The surface this binder covers on its target, a bacterial nucleotidyltransferase family protein, is made largely of loops. One loop carries a run of leucines, another sets a phenylalanine beside several acidic residues, and a short helix and some strands complete the patch. The binder is an 83-residue helical miniprotein. All the structures and binding effects described here come from computation, and none has been measured in a lab.

Target sequence: MQAVCDVLEQLACEGALKRYAIGGATAAGFHGEPLATRDIDVFVFIDPPAGSLLVSLEPLFSRLAELGFDEFDEEGLLIHGFPVQFLSASPGLETEAVESALELEWDDHRLRVMRPEHLAAIALTVGRPKDRARLVYLAELPNFDRRLFADILSRHALQARWNEWATALGLDP

Starting binder: SNAADLTVDEYRLRLAANLREFAEEVEDPAGRALLRRVVRELEERRFESRGEIEALLEEAFGRTDDKDARRIFYQYFVNIREN

Backbone model:
Amino acid sequence: MQAVCDVLEQLACEGALKRYAIGGATAAGFHGEPLATRDIDVFVFIDPPAGSLLVSLEPLFSRLAELGFDEFDEEGLLIHGFPVQFLSASPGLETEAVESALELEWDDHRLRVMRPEHLAAIALTVGRPKDRARLVYLAELPNFDRRLFADILSRHALQARWNEWATALGLDP
Amino acid sequence: SNAADLTVDEYRLRLAANLREFAEEVEDPAGRALLRRVVRELEERRFESRGEIEALLEEAFGRTDDKDARRIFYQYFVNIREN
């Protein structure tokens, strides 16, 4: 894990990875949920290309290949034995989550990780059973900022969906 | 542009344009041919959803050992969320 963090921070320092954040199960693990996966989900913001082309991760992947990381399996790009999934952040919620990410430090390592409030909002949009469990866990954290969460929900039109889920899960809206 | 707002038809044609450009940079003849075949399918076939497009790319990823082609296909079918 630390070796992967060092690669991500190196890319960030070089400008090849301007804005990124760890999301998914790994991010929930940094907030205290037991880590259950080897996969590392890295959300990245990539400047939109000119014309009618789609966003491409090729500049990032080319730089990773120059560093010796060029082996993809179905679970991701292998970086020091960990499959890393690089995901272009969708406009709106995911881009906000990347831009507002927490900067965590431990020992001599740094990493950007999505806030619990954004992870909860993203879990709400996905809607799988494991996303419900994650949302319950995050919402019960002592440091979960309910005012920020409500503001995020309002800005991304998620309040009605949250009201339904909170009722079904026995949480306080 | 916001890719999440594109129709399936708009998305497939833009993806085909991206892959056509990438195919020109792939040195392996088999990998390049596979990319060009995927481009033709994206241009000519009807798709009901982005999920069908992603399935096409995932299948192509499994059919090649060329690192450049695999890298290109991977970025467009990996998704831990539904769009």
């Amino acid at each position: 894990m630390q070796a992967v963090c060092d690669v991500l921070e190196q890319l960030a320092c070089e400008g090849a990875l301007k804005r990124y954040a760890i999301g998914g199960a790994t991010a929930a693990g940094f907030h205290g949920e037991p880590l259950a996966t080897r996969d590392i989900d890295v959300f990245v913001f990539i400047d939109p290309p000119a014309g009618s082309l789609l966003v491409s991760l090729e500049p990032l992947f080319s730089r990773l290949a120059e560093l010796g990381f060029d082996e993809f399996d179905e679970e991701g790009l292998l970086i020091h034995g960990f499959p890393v999934q690089f995901l272009s952040a969708s406009p709106g919620l995911e881009t906000e989550a990347v831009e507002s990410a927490l900067e965590l430090e431990w020992d001599d390592h740094r990493l950007r990780v999505m806030r619990p409030e954004h992870l909860a909002a993203i879990a709400l949009t996905v809607g799988r059973p494991k996303d419900r469990a994650r949302l319950v866990y995050l919402a019960e954290l002592p440091n979960f900022d309910r005012r920020l969460f409500a503001d995020i929900l309002s800005r991304h039109a998620l309040q009605a969906r949250w009201n339904e889920w909170a009722t079904a899960l026995g949480l306080d809206p | 542009s916001n890719a999440a707002d594109l129709t399936v038809d708009e998305y497939r044609l833009r993806l085909a344009a991206n892959l056509r450009e990438f195919a020109e940079e792939v040195e392996d003849p088999a990998g390049r041919a596979l990319l060009r075949r995927v481009v033709r399918e994206l241009e000519e076939r009807r798709f009901e959803s982005r999920g069908e497009i992603e399935a096409l790319l995932e299948e192509a990823f499994g059919r090649t050992d060329d690192k450049d082609a695999r890298r290109i296909f991977y970025q467009y079918f990996v998704n831990i969320r539904e769009n």

Each variant is built on the baseline, meaning the best design so far, and compared with it. Substitutions are always in the binder.

R14D yields a binder predicted to grip the target less firmly than the baseline. In the starting design, R14 of helix 1 rests against the target's S52 and L54. Aspartate is much shorter and negatively charged, so it probably cannot supply that packing. The variant has no reliable pose to confirm this.

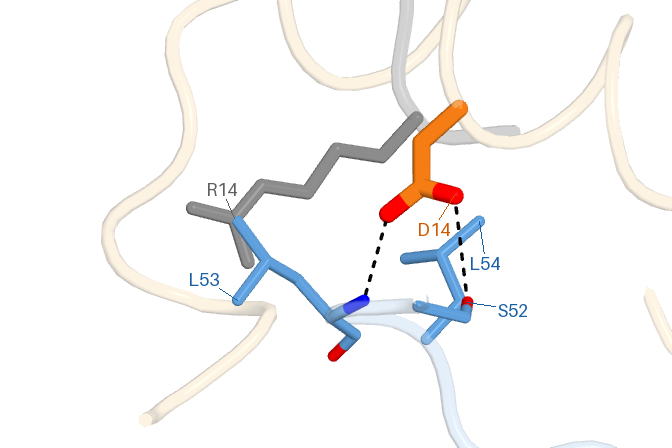
R14D near the target's S52, L53 and L54, with the old side chain in gray, the new one in orange and target residues in blue. Dashes in these pictures mark polar contacts in a single prediction; some don't hold up in repeat predictions, and the text doesn't count them.

In terms of predicted binding, L15M/N18Y/F61H makes the binder far inferior to the baseline. The original L15 and N18 both touch the target's L54, and N18 also contacts L53 and hydrogen-bonds to the L54 backbone. On helix 3, the binder's F61 lies against the target's F72 and D73. Two areas change at once and the placement becomes uncertain, so no single substitution can be blamed.

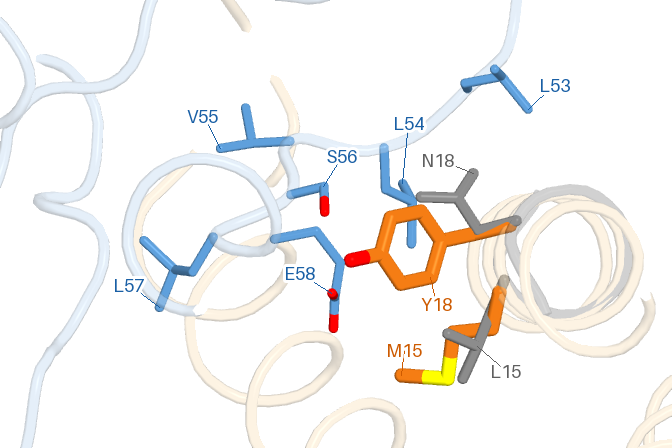
N18Y and L15M, overlaid on the earlier pose, beside target residues L53 through E58.

The modeled complex suggests that Y74N greatly loosens binding. Y74, on the binder's helix 4, lays its ring against the target's F72 and G76. Asparagine gives up that broad surface, and in this background it finds no dependable pose.

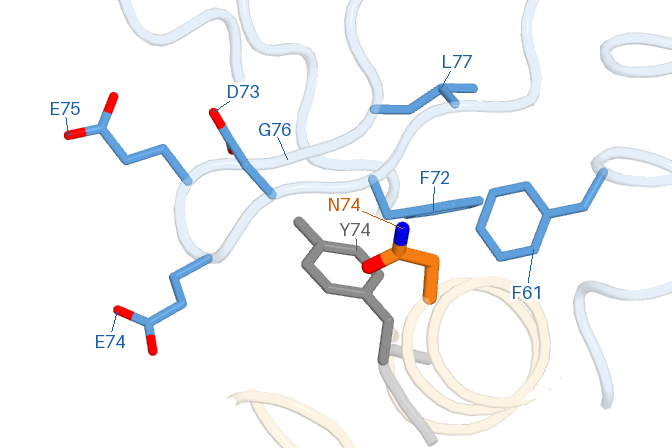
Y74N, overlaid on the earlier pose, with target residues F61 and F72 through L77.

According to the prediction, E58R makes the binder better at holding the target, and it becomes the baseline. The binder's E58, on helix 3, has no lasting contact, whereas arginine forms a salt bridge with the target's E74. A positive charge plausibly suits this acidic loop better than a negative one.

The pose also shifts. The binder's L6 and R14 now touch the target's L53, and its Q75 meets the target's F61. Meanwhile R14 leaves S52, and N18 loses both its L53 contact and its bond to the L54 backbone.

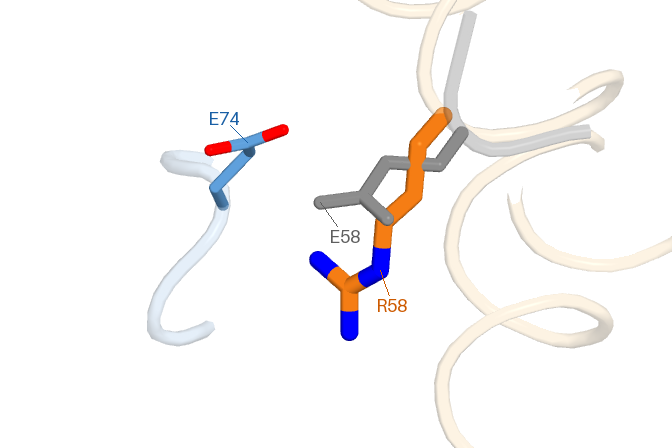
E58R on the binder, next to the target's E74.

N2E yields a binder expected to grip more firmly, and it is carried forward. N2, in the binder's N-terminal loop, touches the target's P91, while the glutamate has no steady partner, so local contacts do not explain the gain. It may come from helix 1, where R14 returns to S52 and N18 recovers its L53 contact and backbone hydrogen bond, as L6 and R14 let go of L53.

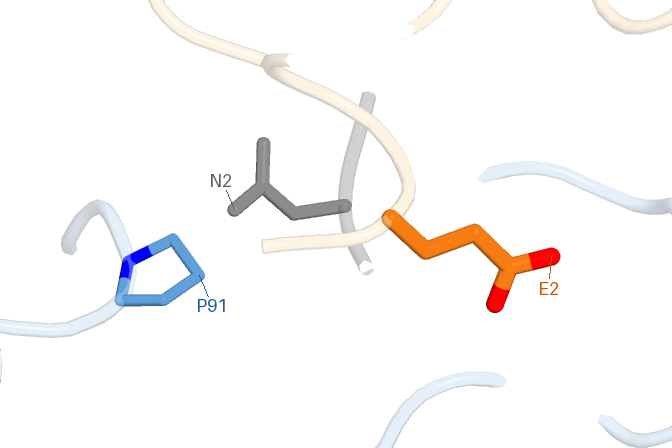
N2E near the target's P91.

Q75M presumably makes the binder inferior to the baseline at binding. From helix 4, Q75 packs against the target's L57 and F61 and hydrogen-bonds to the L57 backbone and to the target's E58. Methionine touches the target's E58 and F61 but has no amide to make those bonds. N18 also loses its backbone bond again. New contacts from R14 to the target's L53 and from Y74 to the target's F61 apparently do not compensate.

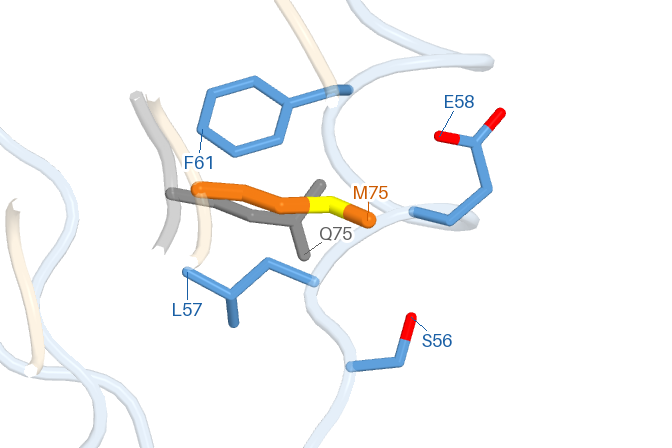
Q75M among the target's S56, L57, E58 and F61.

The model suggests that F61R loosens binding sharply. In the baseline, the binder's F61 covers the target's F72, D73 and E74. Arginine might seem a match for the two acids, but the complex no longer settles convincingly. The flat, nonpolar ring probably matters more here than charge.

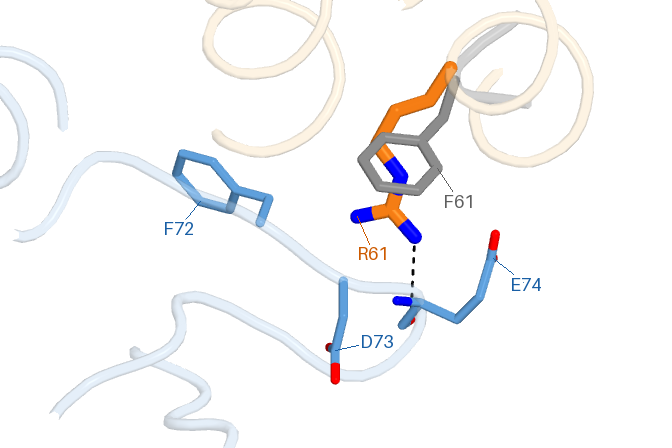
F61R beside the target's F72, D73 and E74.

According to the prediction, F61L makes the binder much worse at holding the target. Leucine keeps the position hydrophobic, yet it too leaves no trustworthy pose. Together with the arginine result, this suggests that the contact with the target's F72, D73 and E74 depends on phenylalanine's size and shape.

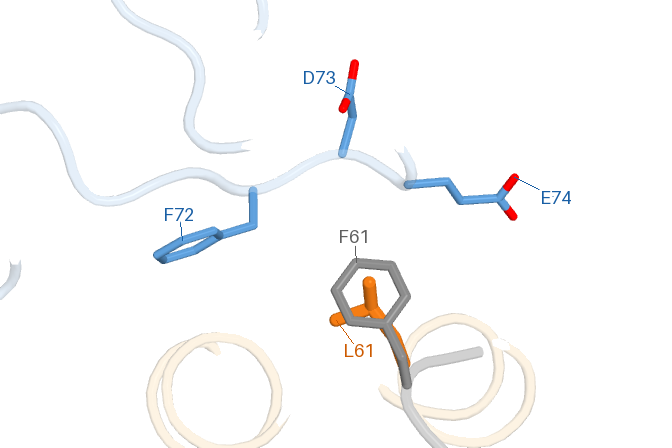
F61L beside the target's F72, D73 and E74.

Y74N, now made alongside E2 and R58, yields a binder predicted to grip more firmly, and it becomes the baseline. Asparagine keeps tyrosine's contact with the target's F72, gives up G76, and adds hydrogen bonds to the backbone of D73 and E74. The binder's F77 also comes to rest on the target's E74.

The same substitution was strongly unfavorable in the starting design. Perhaps R58's salt bridge holds this loop where a short amide can reach it, although the backgrounds also differ at position 2.

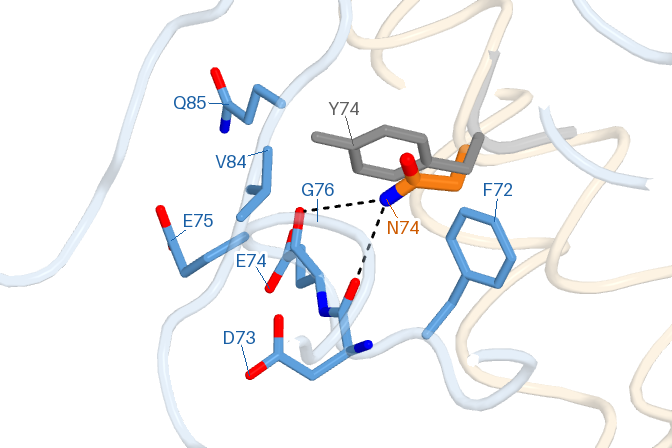
Y74N with the target's F72 through G76, V84 and Q85.

For predicted binding, R14D on this baseline makes the binder far inferior. R14 is still packed against the target's S52 and L54, and aspartate again leaves the placement unresolved. The gains elsewhere do not seem to remove the need for a long side chain here.

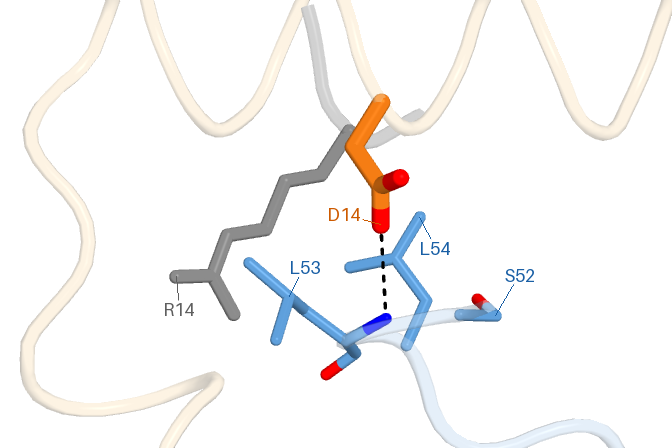
R14D near the target's S52, L53 and L54.

The modeling suggests that I72L/Y76F/V78F greatly loosens binding. All three sit on the binder's helix 4. I72 only grazes the target's E58, Y76 packs against L54 and hydrogen-bonds to the V55 backbone, and V78 lies on Q85 and L87. Losing the tyrosine hydroxyl or crowding the valine's site could each be costly, but with no reliable pose the effects cannot be separated.

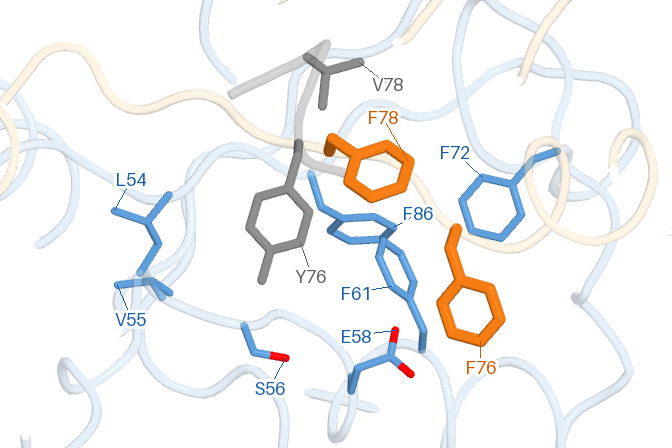
V78F and Y76F, overlaid on the earlier pose, with the target's L54, V55, S56, E58, F61, F72 and F86.

According to the prediction, A3K/Y11F/N18K makes the binder much worse at holding the target. All three original residues meet the target's L54, A3 only faintly, and N18 supplies the hydrogen bond to its backbone. The variant's position is uncertain. Both N18 replacements appear in unfavorable variants, which is suggestive, but neither is tested alone.

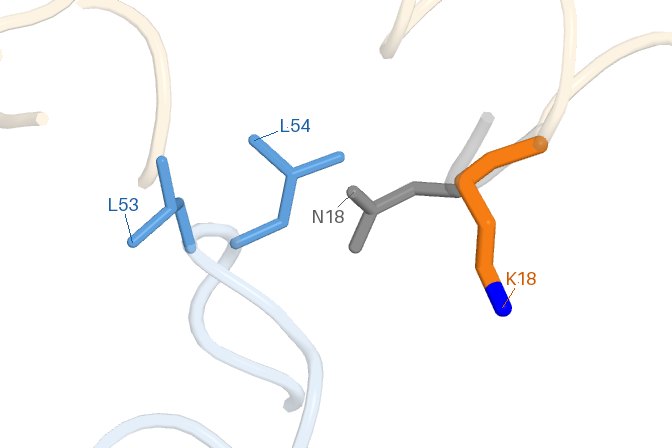
N18K beside the target's L53 and L54.

E21R/F61L/R70K yields a binder expected to grip far less firmly, with no convincing pose. The binder's E21 just brushes the target's L53, and its R70 hydrogen-bonds to the backbone of the target's F72. F61L was already very unfavorable alone and could account for the result, so we learn little about the other two.

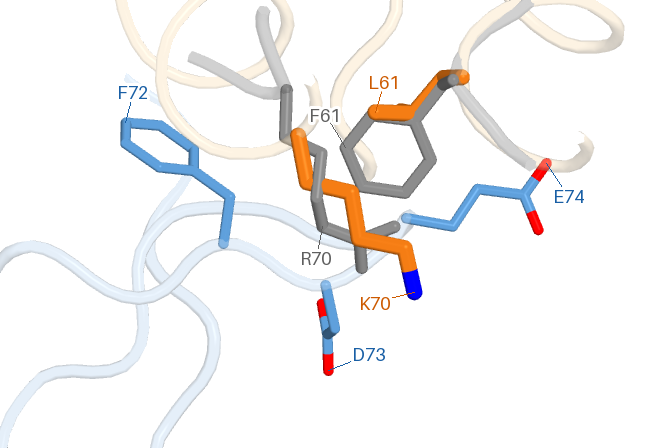
F61L and R70K, overlaid on the earlier pose, with the target's F72, D73 and E74.

F77Y presumably leaves the binder far inferior to the baseline at binding. The binder's F77, on helix 4, rests on the target's E74. Tyrosine adds only a hydroxyl, yet the complex loses its well-defined placement. The known contacts do not explain why.

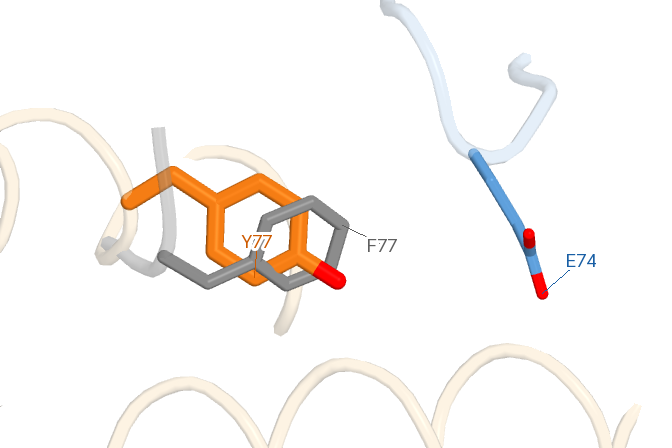
F77Y next to the target's E74.

The modeled complex suggests that E2Y/N74H/F77Y tightens binding, and all three substitutions are carried forward. E2 by now touches the target's P91, and tyrosine extends that contact to P48, which fits the tendency of aromatic rings to pack against prolines. H74 gives up asparagine's backbone bonds but keeps the target's F72 and regains G76. Y77 still rests on the target's E74 and now hydrogen-bonds to its backbone.

Since F77Y alone was strongly unfavorable, its effect depends on the accompanying changes. Possibly histidine frees the E74 backbone for the tyrosine hydroxyl, but the gain can only be credited to the group.

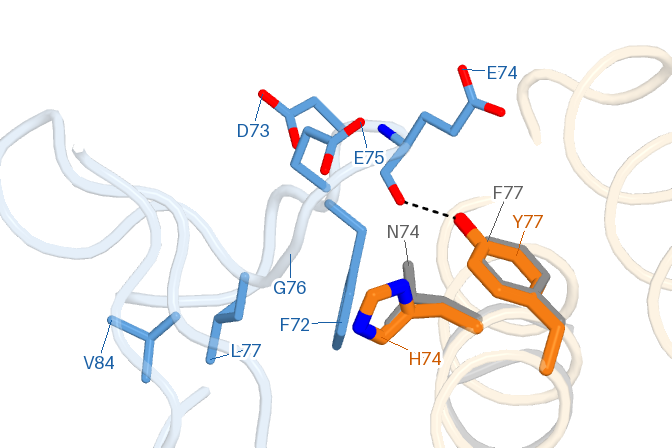
N74H and F77Y with the target's F72 through L77 and V84.

According to the prediction, L6I makes the binder about as good at holding the target, so the baseline stays. L6, in the N-terminal loop, only skims the target's L54, and isoleucine makes no steady contact. There was probably little to lose.

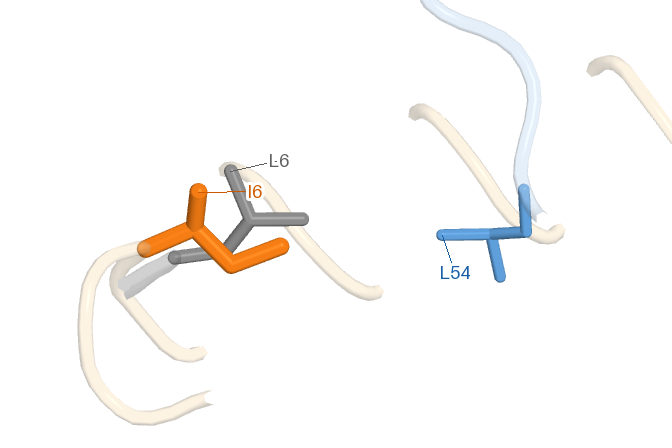
L6I near the target's L54.

The best design overall differs from the start by N2Y/E58R/Y74H/F77Y. It has a confidently modeled interface and is predicted to bind far better than the starting binder.

Final binder: SYAADLTVDEYRLRLAANLREFAEEVEDPAGRALLRRVVRELEERRFESRGEIEALLREAFGRTDDKDARRIFHQYYVNIREN

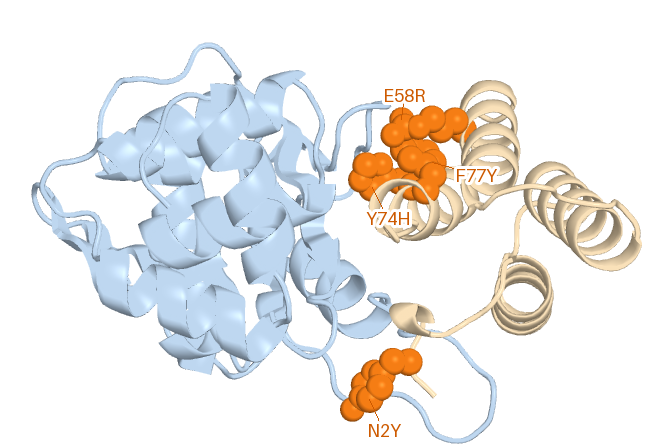
The whole final complex, with the target in pale blue, the binder in pale orange and the side chains that differ from the start as orange spheres.

The predictions favor a binder that holds two loops of this target at once. At the leucine loop, the binder's Y11, R14, L15, N18 and Y76 surround the target's L54, while N18 and Y76 also bond to the loop's backbone. Position 14 does better with a long arginine than with aspartate. Nearby, position 75 favors a hydrogen-bonding glutamine over methionine.

At the acidic loop, the predictions favor phenylalanine at binder position 61 against the target's F72, and arginine at position 58 to pair with the target's E74. Binder positions 74 and 77 are best chosen together, with histidine and tyrosine offering ring packing and a backbone hydrogen bond in the best design. Around the edges, that design sets the binder's Y2 against two prolines and retains salt bridges from its K67, R71 and R81 to the target's D70, E58 and E94, though these bridges are never tested by substitution.

The modeled results argue against acids at binder positions 14 and 58, against trading the ring at 61 for leucine or arginine, and against removing the amide at 75. They also caution against judging a substitution in just one background, since both Y74N and F77Y appear in better and in much worse predicted binders.